Reshaping a nanobody against succinate dehydrogenase

The starting design is a 122-residue nanobody that rests all three CDR loops on a mostly helical patch of succinate dehydrogenase from Rhodobacterales. Every structure and binding outcome here is computed, and none has been measured.

Target: MLRALAIGLTAVSLSGCVTDGIVQDTSREAAKRVVTPIVVDKFPGGNTEAYSNCIIDNATTDEIFSLAKAAVTGVDQSTVNTVVTISTRGDTLKCFLKAELGSVTG

Starting nanobody: QVQLVESGGGSAQPGGSLRLSCAVSGSLSILLALGWFRQAPGKQRELVARIRVIDDSTNYADSVKGRFTISRDNGWNTVYLQSNSLKPEDSAVYYCNVEESPTVLSRSYDYWGQGTQVTVSS

This is the structural model for those sequences.
Amino acid sequence: MLRALAIGLTAVSLSGCVTDGIVQDTSREAAKRVVTPIVVDKFPGGNTEAYSNCIIDNATTDEIFSLAKAAVTGVDQSTVNTVVTISTRGDTLKCFLKAELGSVTG
Amino acid sequence: QVQLVESGGGSAQPGGSLRLSCAVSGSLSILLALGWFRQAPGKQRELVARIRVIDDSTNYADSVKGRFTISRDNGWNTVYLQSNSLKPEDSAVYYCNVEESPTVLSRSYDYWGQGTQVTVSS
């Protein structure tokens, strides 16, 4: 009688560990998953990945928590307003400009 | 899609002050600059003050330097014009202006409010 049953039982926990790690990512990773679709909608023609990173990098701690919470509670107008607020910061615009002027050779 | 709502206009005595406000709402892409222009009867619209979002640098018409101050709130997309030491020549319709672009390198577009009257008695 093989002990293959132990391998079968742990397959879910192996997937669970990877899935749990992704779900339990830092608040920044959850916030980025919320921000990315908003960036696609609000900034057509921009580099979506870079602009998303720029917004996350220039968000306050409270804003990161608010955005991360929306991954669970759902995106609403206050979520979109938070992204717009961050995107109107000078440091966020500098980040956008650097991304647009930066070479894809990096 | 962008809405600009001015407030704070009205009448003033020479040497007086007014504070103009402009609330920017609607669907924005990249906000590059906010500003105030004015147009007196029979004249072309002229720049009064501009603030650039990237570094909050400002530019003023020579006729208002030292008397007018442009500022903005933290990203509620509100721009202010504090207008001190008002003169009869400052009488005009004042227009809020927003410059936005799809990306920081794209051609920008200007949006305008409906204007608010400022009248300084002589």
């Amino acid at each position: 009688m093989l002990r293959a049953l132990a391998i079968g039982l742990t397959a879910v926990s192996l997937s669970g560990c990877v899935t749990d790690g992704i779900v339990q990512d830092t608040s920044r990773e959850a916030a980025k998953r919320v921000v990315t679709p908003i960036v696609v909608d609000k900034f057509p023609g921009g580099n979506t990945e870079a602009y998303s990173n720029c917004i996350i990098d220039n968000a306050t701690t409270d804003e990161i928590f608010s955005l991360a919470k929306a991954a669970v509670t759902g995106v609403d107008q206050s979520t979109v307003n938070t992204v717009v607020t961050i995107s109107t910061r000078g440091d966020t615009l500098k980040c956008f400009l650097k991304a647009e002027l930066g070479s894809v050779t990096g | 899609q962008v809405q600009l709502v001015e407030s704070g206009g009205g009448s003033a005595q020479p040497g007086g002050s007014l504070r103009l406000s402009c609330a920017v709402s609607g669907s924005l892409s990249i906000l590059l600059a906010l500003g105030w222009f004015r147009q007196a009867p029979g004249k072309q619209r002229e720049l009064v003050a501009r603030i650039r979002v990237i570094d909050d640098s400002t530019n003023y018409a020579d006729s208002v330097k030292g008397r007018f101050t442009i500022s903005r709130d933290n990203g509620w997309n509100t721009v202010y014009l504090q207008s001190n030491s008002l003169k009869p020549e400052d009488s005009a319709v004042y227009y809020c202006n927003v410059e936005e672009s799809p990306t920081v390198l794209s051609r920008s577009y200007d949006y305008w409010g409906q204007g608010t009257q400022v009248t300084v008695s002589s």

Residues are numbered sequentially along each chain, without an antibody numbering scheme. In CDR1, S29 hydrogen-bonds to the backbone of target K42, I30 lies against target F43, L93 and F96, and L31 meets target T88. In CDR2, V53 and I54 share target L93, with I54 also reaching K94. In CDR3, T103 touches target G45, while V104 and L105 cover the target helix from F96 to L101. Framework R72 hydrogen-bonds to the backbone of target T88.

Each mutant carries one substitution in the nanobody and is compared with the parent, the best design so far.

Once V53R is made, the predicted interaction with the target is undermined. Valine sits against target L93, whereas the arginine mutant has no reliable pose. A long, charged side chain probably suits that leucine surface poorly.

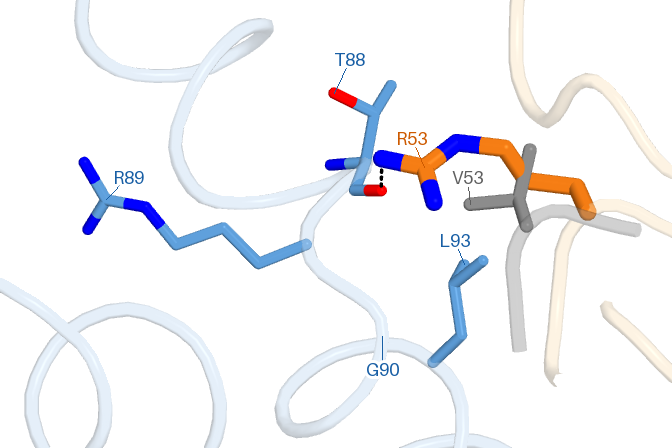
V53R near target T88, G90 and L93, with the old side chain gray, the new one orange and target residues blue. Here and below, any dashes link polar atoms that lie close in one sampled model; the discussion ignores those that don't recur across predictions.

L31F appears to impair modelled binding. Leucine rests on target T88, and with phenylalanine the complex cannot be placed confidently. The ring is still hydrophobic, so its shape may be the difficulty.

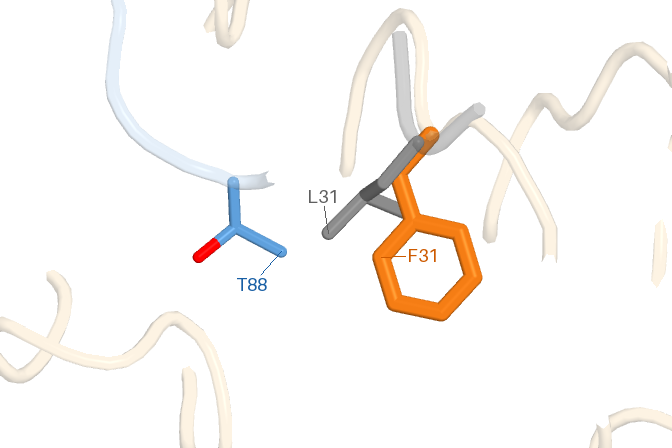
L31F laid onto the parent's pose, beside target T88.

Following L28I, predicted binding is enhanced. The CDR1 leucine only grazes target K42, but isoleucine settles against target V84. Nanobody S29 gains contact with target F43, and framework W76 now leans on and hydrogen-bonds to target T85, although CDR3 lets go of target G45 and L101. Branching closer to the backbone may seat this side of the nanobody better. This mutant becomes the parent.

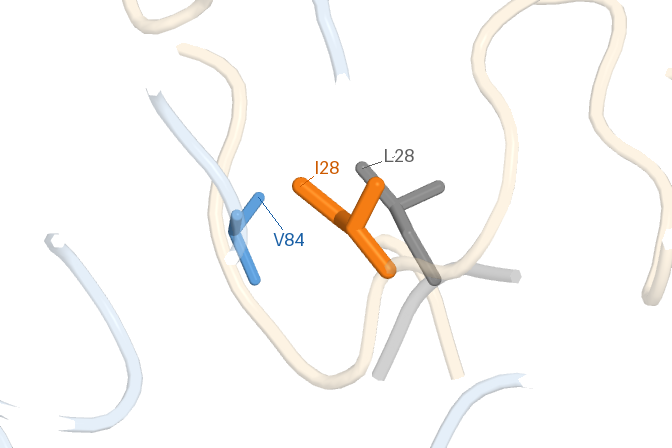
L28I beside target V84.

What T103S produces is weaker predicted binding. In the parent, the threonine touches target G46 and Y51; serine keeps Y51 and trades G46 for G45. Nanobody W76 also loses its hold on target T85, which may matter more than the local change.

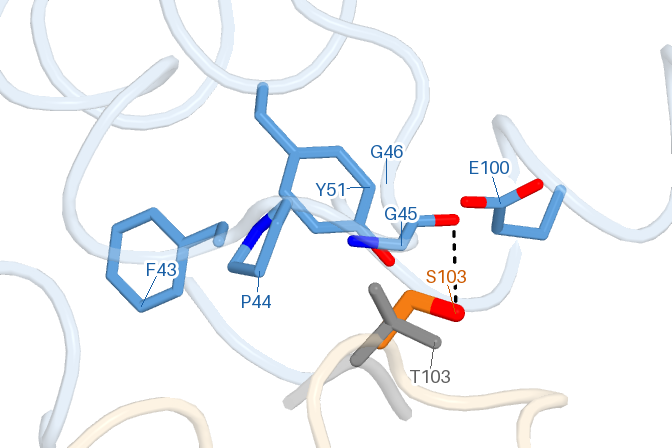
T103S with target G45, G46 and Y51.

It seems from the prediction that L105G binds far less strongly than the parent. Leucine covers target L97 and E100, and without it no dependable pose emerges. Glycine offers nothing to bury against that helix.

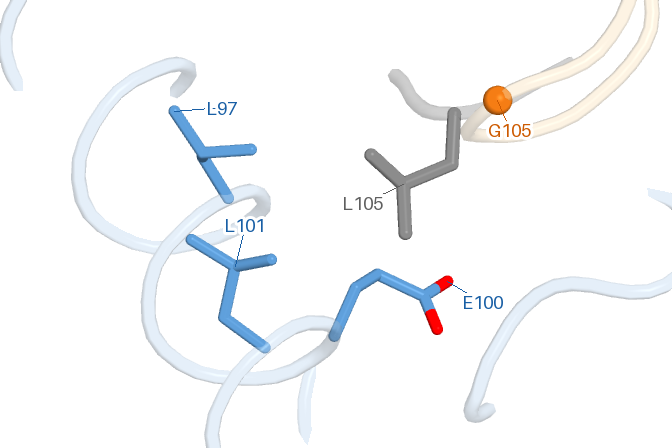
L105G laid onto the parent's pose, near target L97, E100 and L101.

Once L31K is in the sequence, expected affinity is much lower. Leucine's contact with target T88 gives way to an uncertain complex. Lysine brings a charge to a spot where the known partner is neutral, a plausible cost.

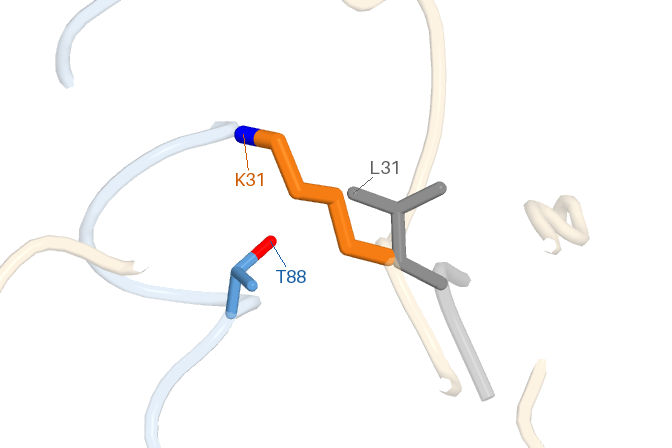
L31K beside target T88.

With L31R, the predicted interaction is weakened. Arginine still reaches target T88, but nanobody S27 and S29 lose their hydrogen bonds to target K42, and S29 leaves F43. Taken with phenylalanine and lysine, this suggests that longer or bulkier residues at 31 unsettle CDR1.

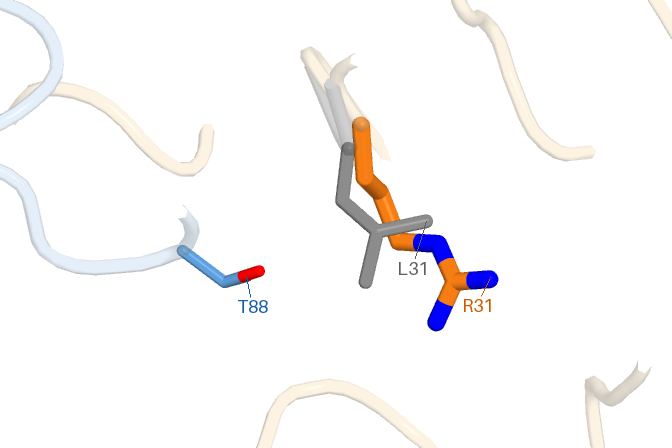
L31R beside target T88.

T103L appears to impair computed binding severely. Threonine fits against target G46 and Y51, while leucine yields no trustworthy pose. There may be too little room beside the target's loop.

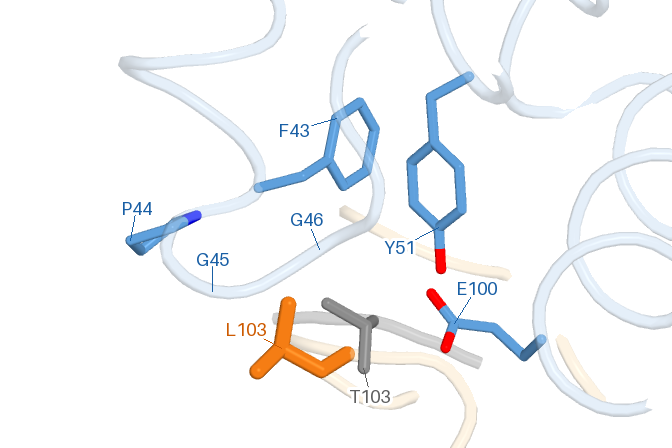
T103L with target G45, G46 and Y51.

Following I54F, predicted binding is sharply reduced. Isoleucine nestles against target L93 and K94, and the phenylalanine mutant has no convincing placement. The site may need isoleucine's particular shape.

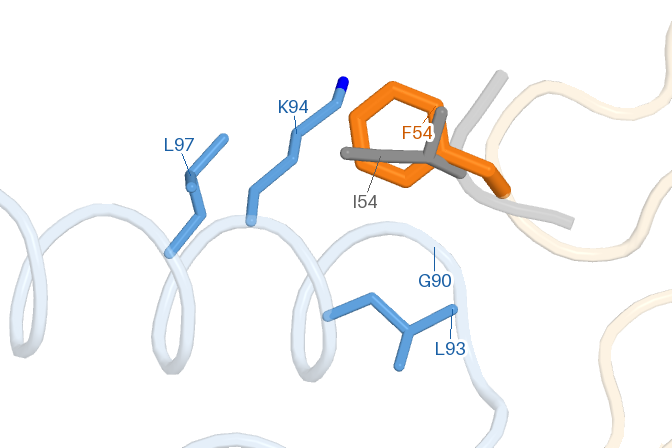
I54F near target L93, K94 and L97.

V104A produces weaker modelled binding. Alanine keeps valine's backbone hydrogen bond to target Y51 and its contacts with F96, L97 and E100, though it presumably fills the space less well. The rest of the interface shifts: nanobody I30 swaps target L93 for Y51, L32 picks up L93, T103 gains G45, and W76 loses T85.

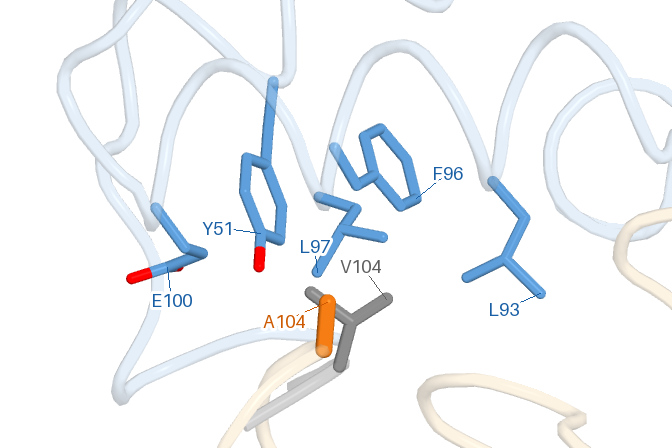
V104A with target Y51, F96, L97 and E100.

The S29P mutant is predicted to bind far less strongly than the parent. Serine hydrogen-bonds to the backbone of target K42 and touches F43; with proline, the pose is uncertain. Proline has neither a hydroxyl nor a backbone NH to donate, and it constrains the loop.

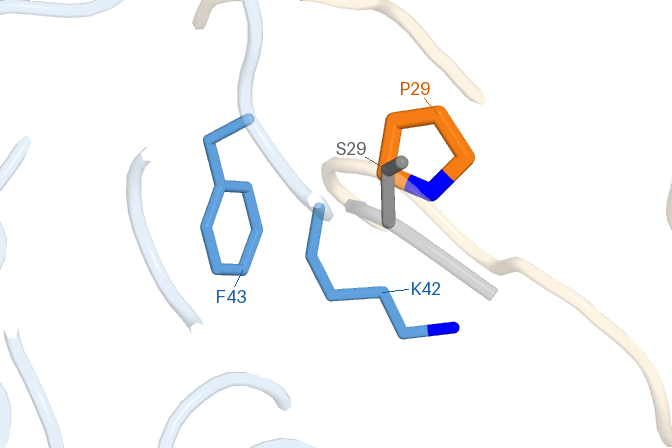
S29P beside target K42 and F43.

Once I54L is in the sequence, expected affinity is lower. Leucine keeps target L93 and K94 and even adds L97. However, nanobody I30 loses target L93, V53 loses T88, and W76 loses its hydrogen bond to T85. As with phenylalanine, a different shape seems to fit less well, here at its neighbors' expense.

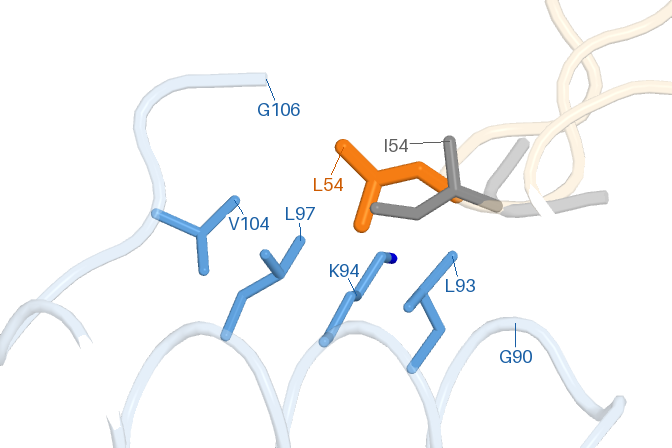
I54L with target L93, K94 and L97.

Once S29E is made, the modelled interaction is badly undermined. Serine's contacts with target K42 and F43 give way to an unreliable pose. Glutamate might look like a partner for lysine, but serine's bond is to the backbone, and a carboxylate cannot replace it as a donor.

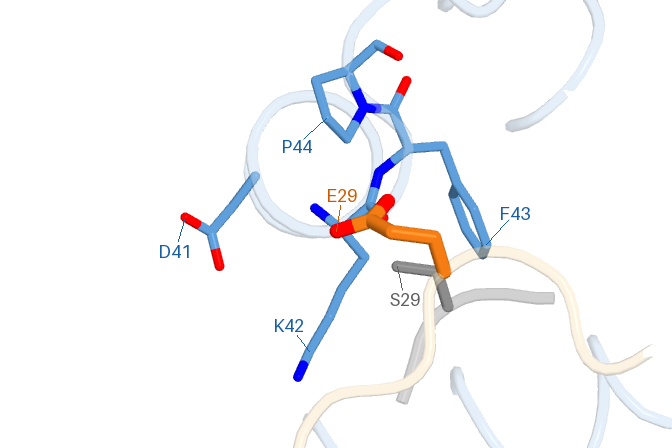
S29E laid onto the parent's pose, near target D41, K42 and F43.

P102V appears to improve predicted binding. This CDR3 proline touches target P44, and valine keeps that contact while adding F43, though nanobody T103 loses target G46. The extra hydrophobic contact may help, as may freeing the backbone from proline's ring. The substitution joins L28I in the parent.

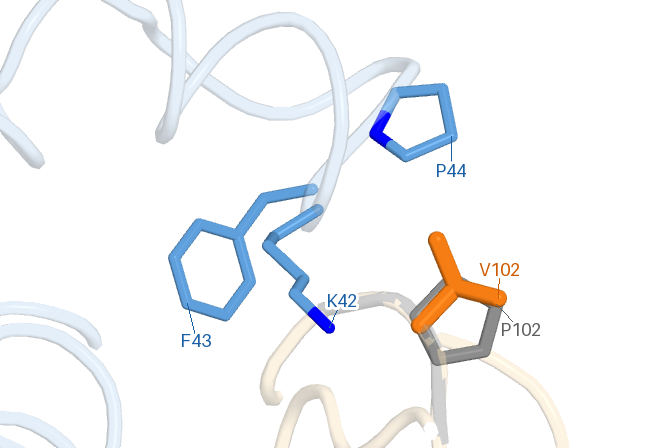
P102V with target F43 and P44.

Following S29P, now on the updated parent, predicted binding is again greatly reduced. Proline makes only glancing contact with target K42 and F43, and serine's hydrogen bond is gone. The effect extends to CDR3, where V102 and T103 lose target F43 and V104 loses its bond to Y51. This suggests that S29 helps position both loops.

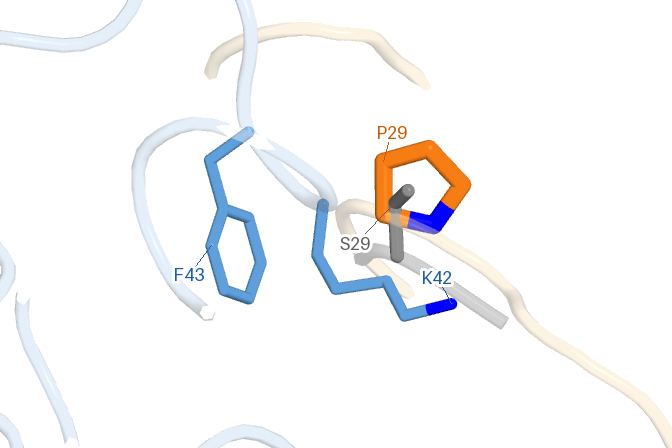
S29P on the updated parent, beside target K42 and F43.

What V53I produces is essentially unaltered predicted binding. Both side chains rest on target T88 and L93, while nanobody I28 slips away from target V84. The site seems to tolerate a slightly larger aliphatic residue without rewarding it, and the parent keeps valine.

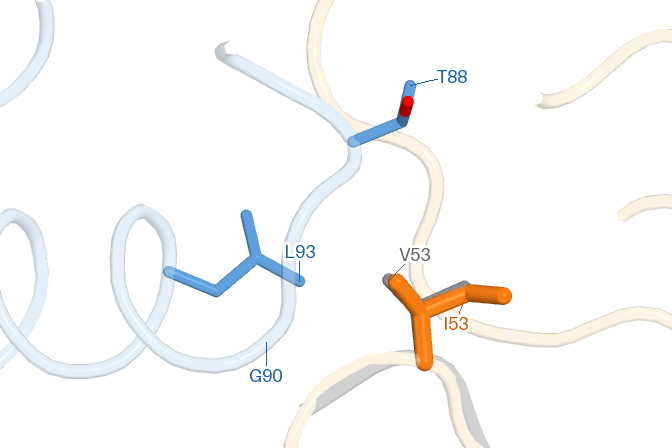
V53I with target T88, G90 and L93.

It seems that T103G binds more strongly than the parent in the model. Threonine by now lies against target F43, whereas glycine just brushes G45, G46 and Y51. Neighboring V102 forms a backbone-to-backbone hydrogen bond with target G45 and L105 gains contact with L97, while I30 loses L93 and V102 loses F43. Since serine did not help on an earlier parent, the benefit may come from glycine's backbone freedom more than from small size alone. T103G is carried forward.

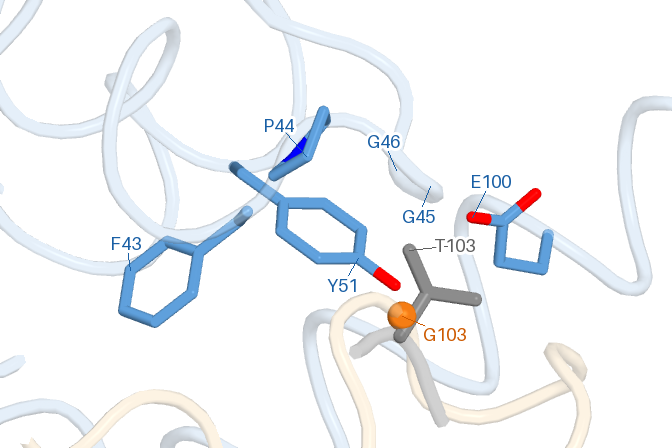
T103G with target F43, G45, G46 and Y51.

Once I30E is in the sequence, expected affinity is far lower. Isoleucine sits against target F43 and F96, and glutamate leaves the complex without a credible pose. Burying a negative charge against aromatic rings is probably costly.

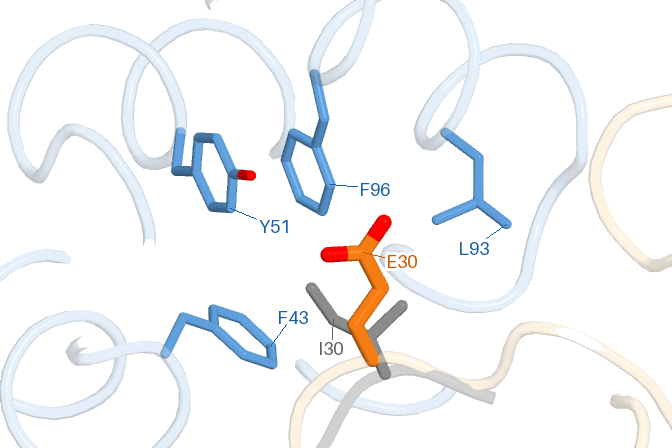
I30E laid onto the parent's pose, near target F43, L93 and F96.

With L105K, the predicted interaction is greatly weakened. Leucine covers target L97 and E100, and the lysine mutant cannot be placed with confidence, despite the chance of pairing with that glutamate. Together with the glycine result, this points to a need for hydrophobic bulk.

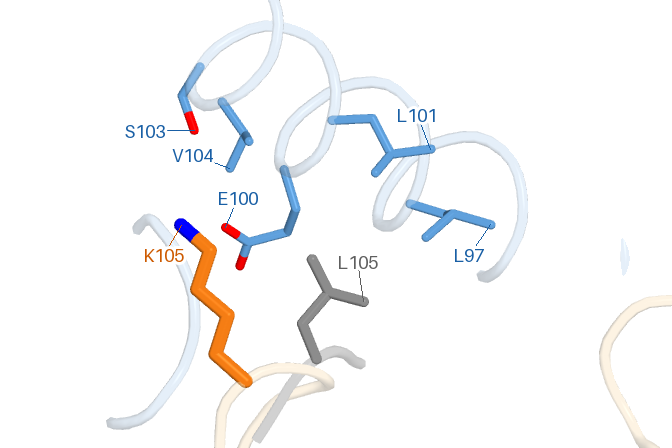
L105K laid onto the parent's pose, near target L97, E100 and L101.

The best design overall is L28I/P102V/T103G. It is predicted to bind far better than the starting nanobody, and its interface is modelled with confidence.

Final nanobody: QVQLVESGGGSAQPGGSLRLSCAVSGSISILLALGWFRQAPGKQRELVARIRVIDDSTNYADSVKGRFTISRDNGWNTVYLQSNSLKPEDSAVYYCNVEESVGVLSRSYDYWGQGTQVTVSS

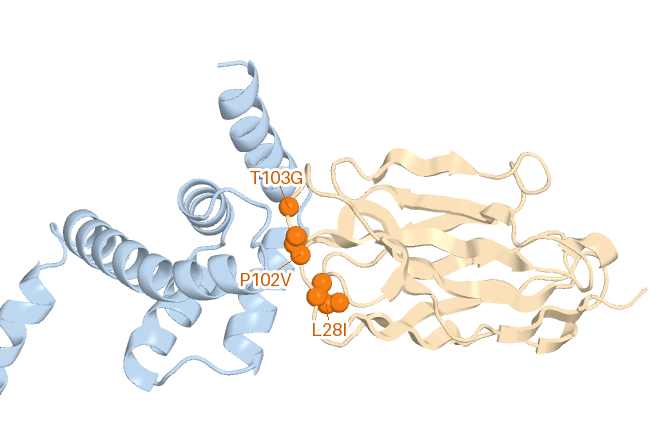
The final complex, with the target pale blue, the nanobody pale orange and the side chains that differ from the start as orange spheres.

For this target, the predictions favor aliphatic side chains over its hydrophobic surface. On the nanobody, that means I30 against target F43 and F96, valine or isoleucine at 53 against T88 and L93, I54 against L93 and K94, V104 against F96 and L97, and L105 against L97 and E100. Nanobody I28 and W76 extend the interface to target V84 and T85, and leucine remains the preferred residue among those tried at 31.

They also favor a close fit around the target's K42 to G46 stretch. Nanobody S27, the I28 backbone and S29 hydrogen-bond to target K42, so position 29 appears to need a small donor. Valine at 102 with glycine at 103 allows backbone pairing with target G45, while the V104 backbone holds target Y51.

The changes to avoid, on these predictions, are the charges tried at 29, 30, 31, 53 and 105, even where an opposite charge is nearby. The same goes for proline at 29, phenylalanine at 31 or 54, leucine at 54 or 103, and trimming the side chains at 104 and 105.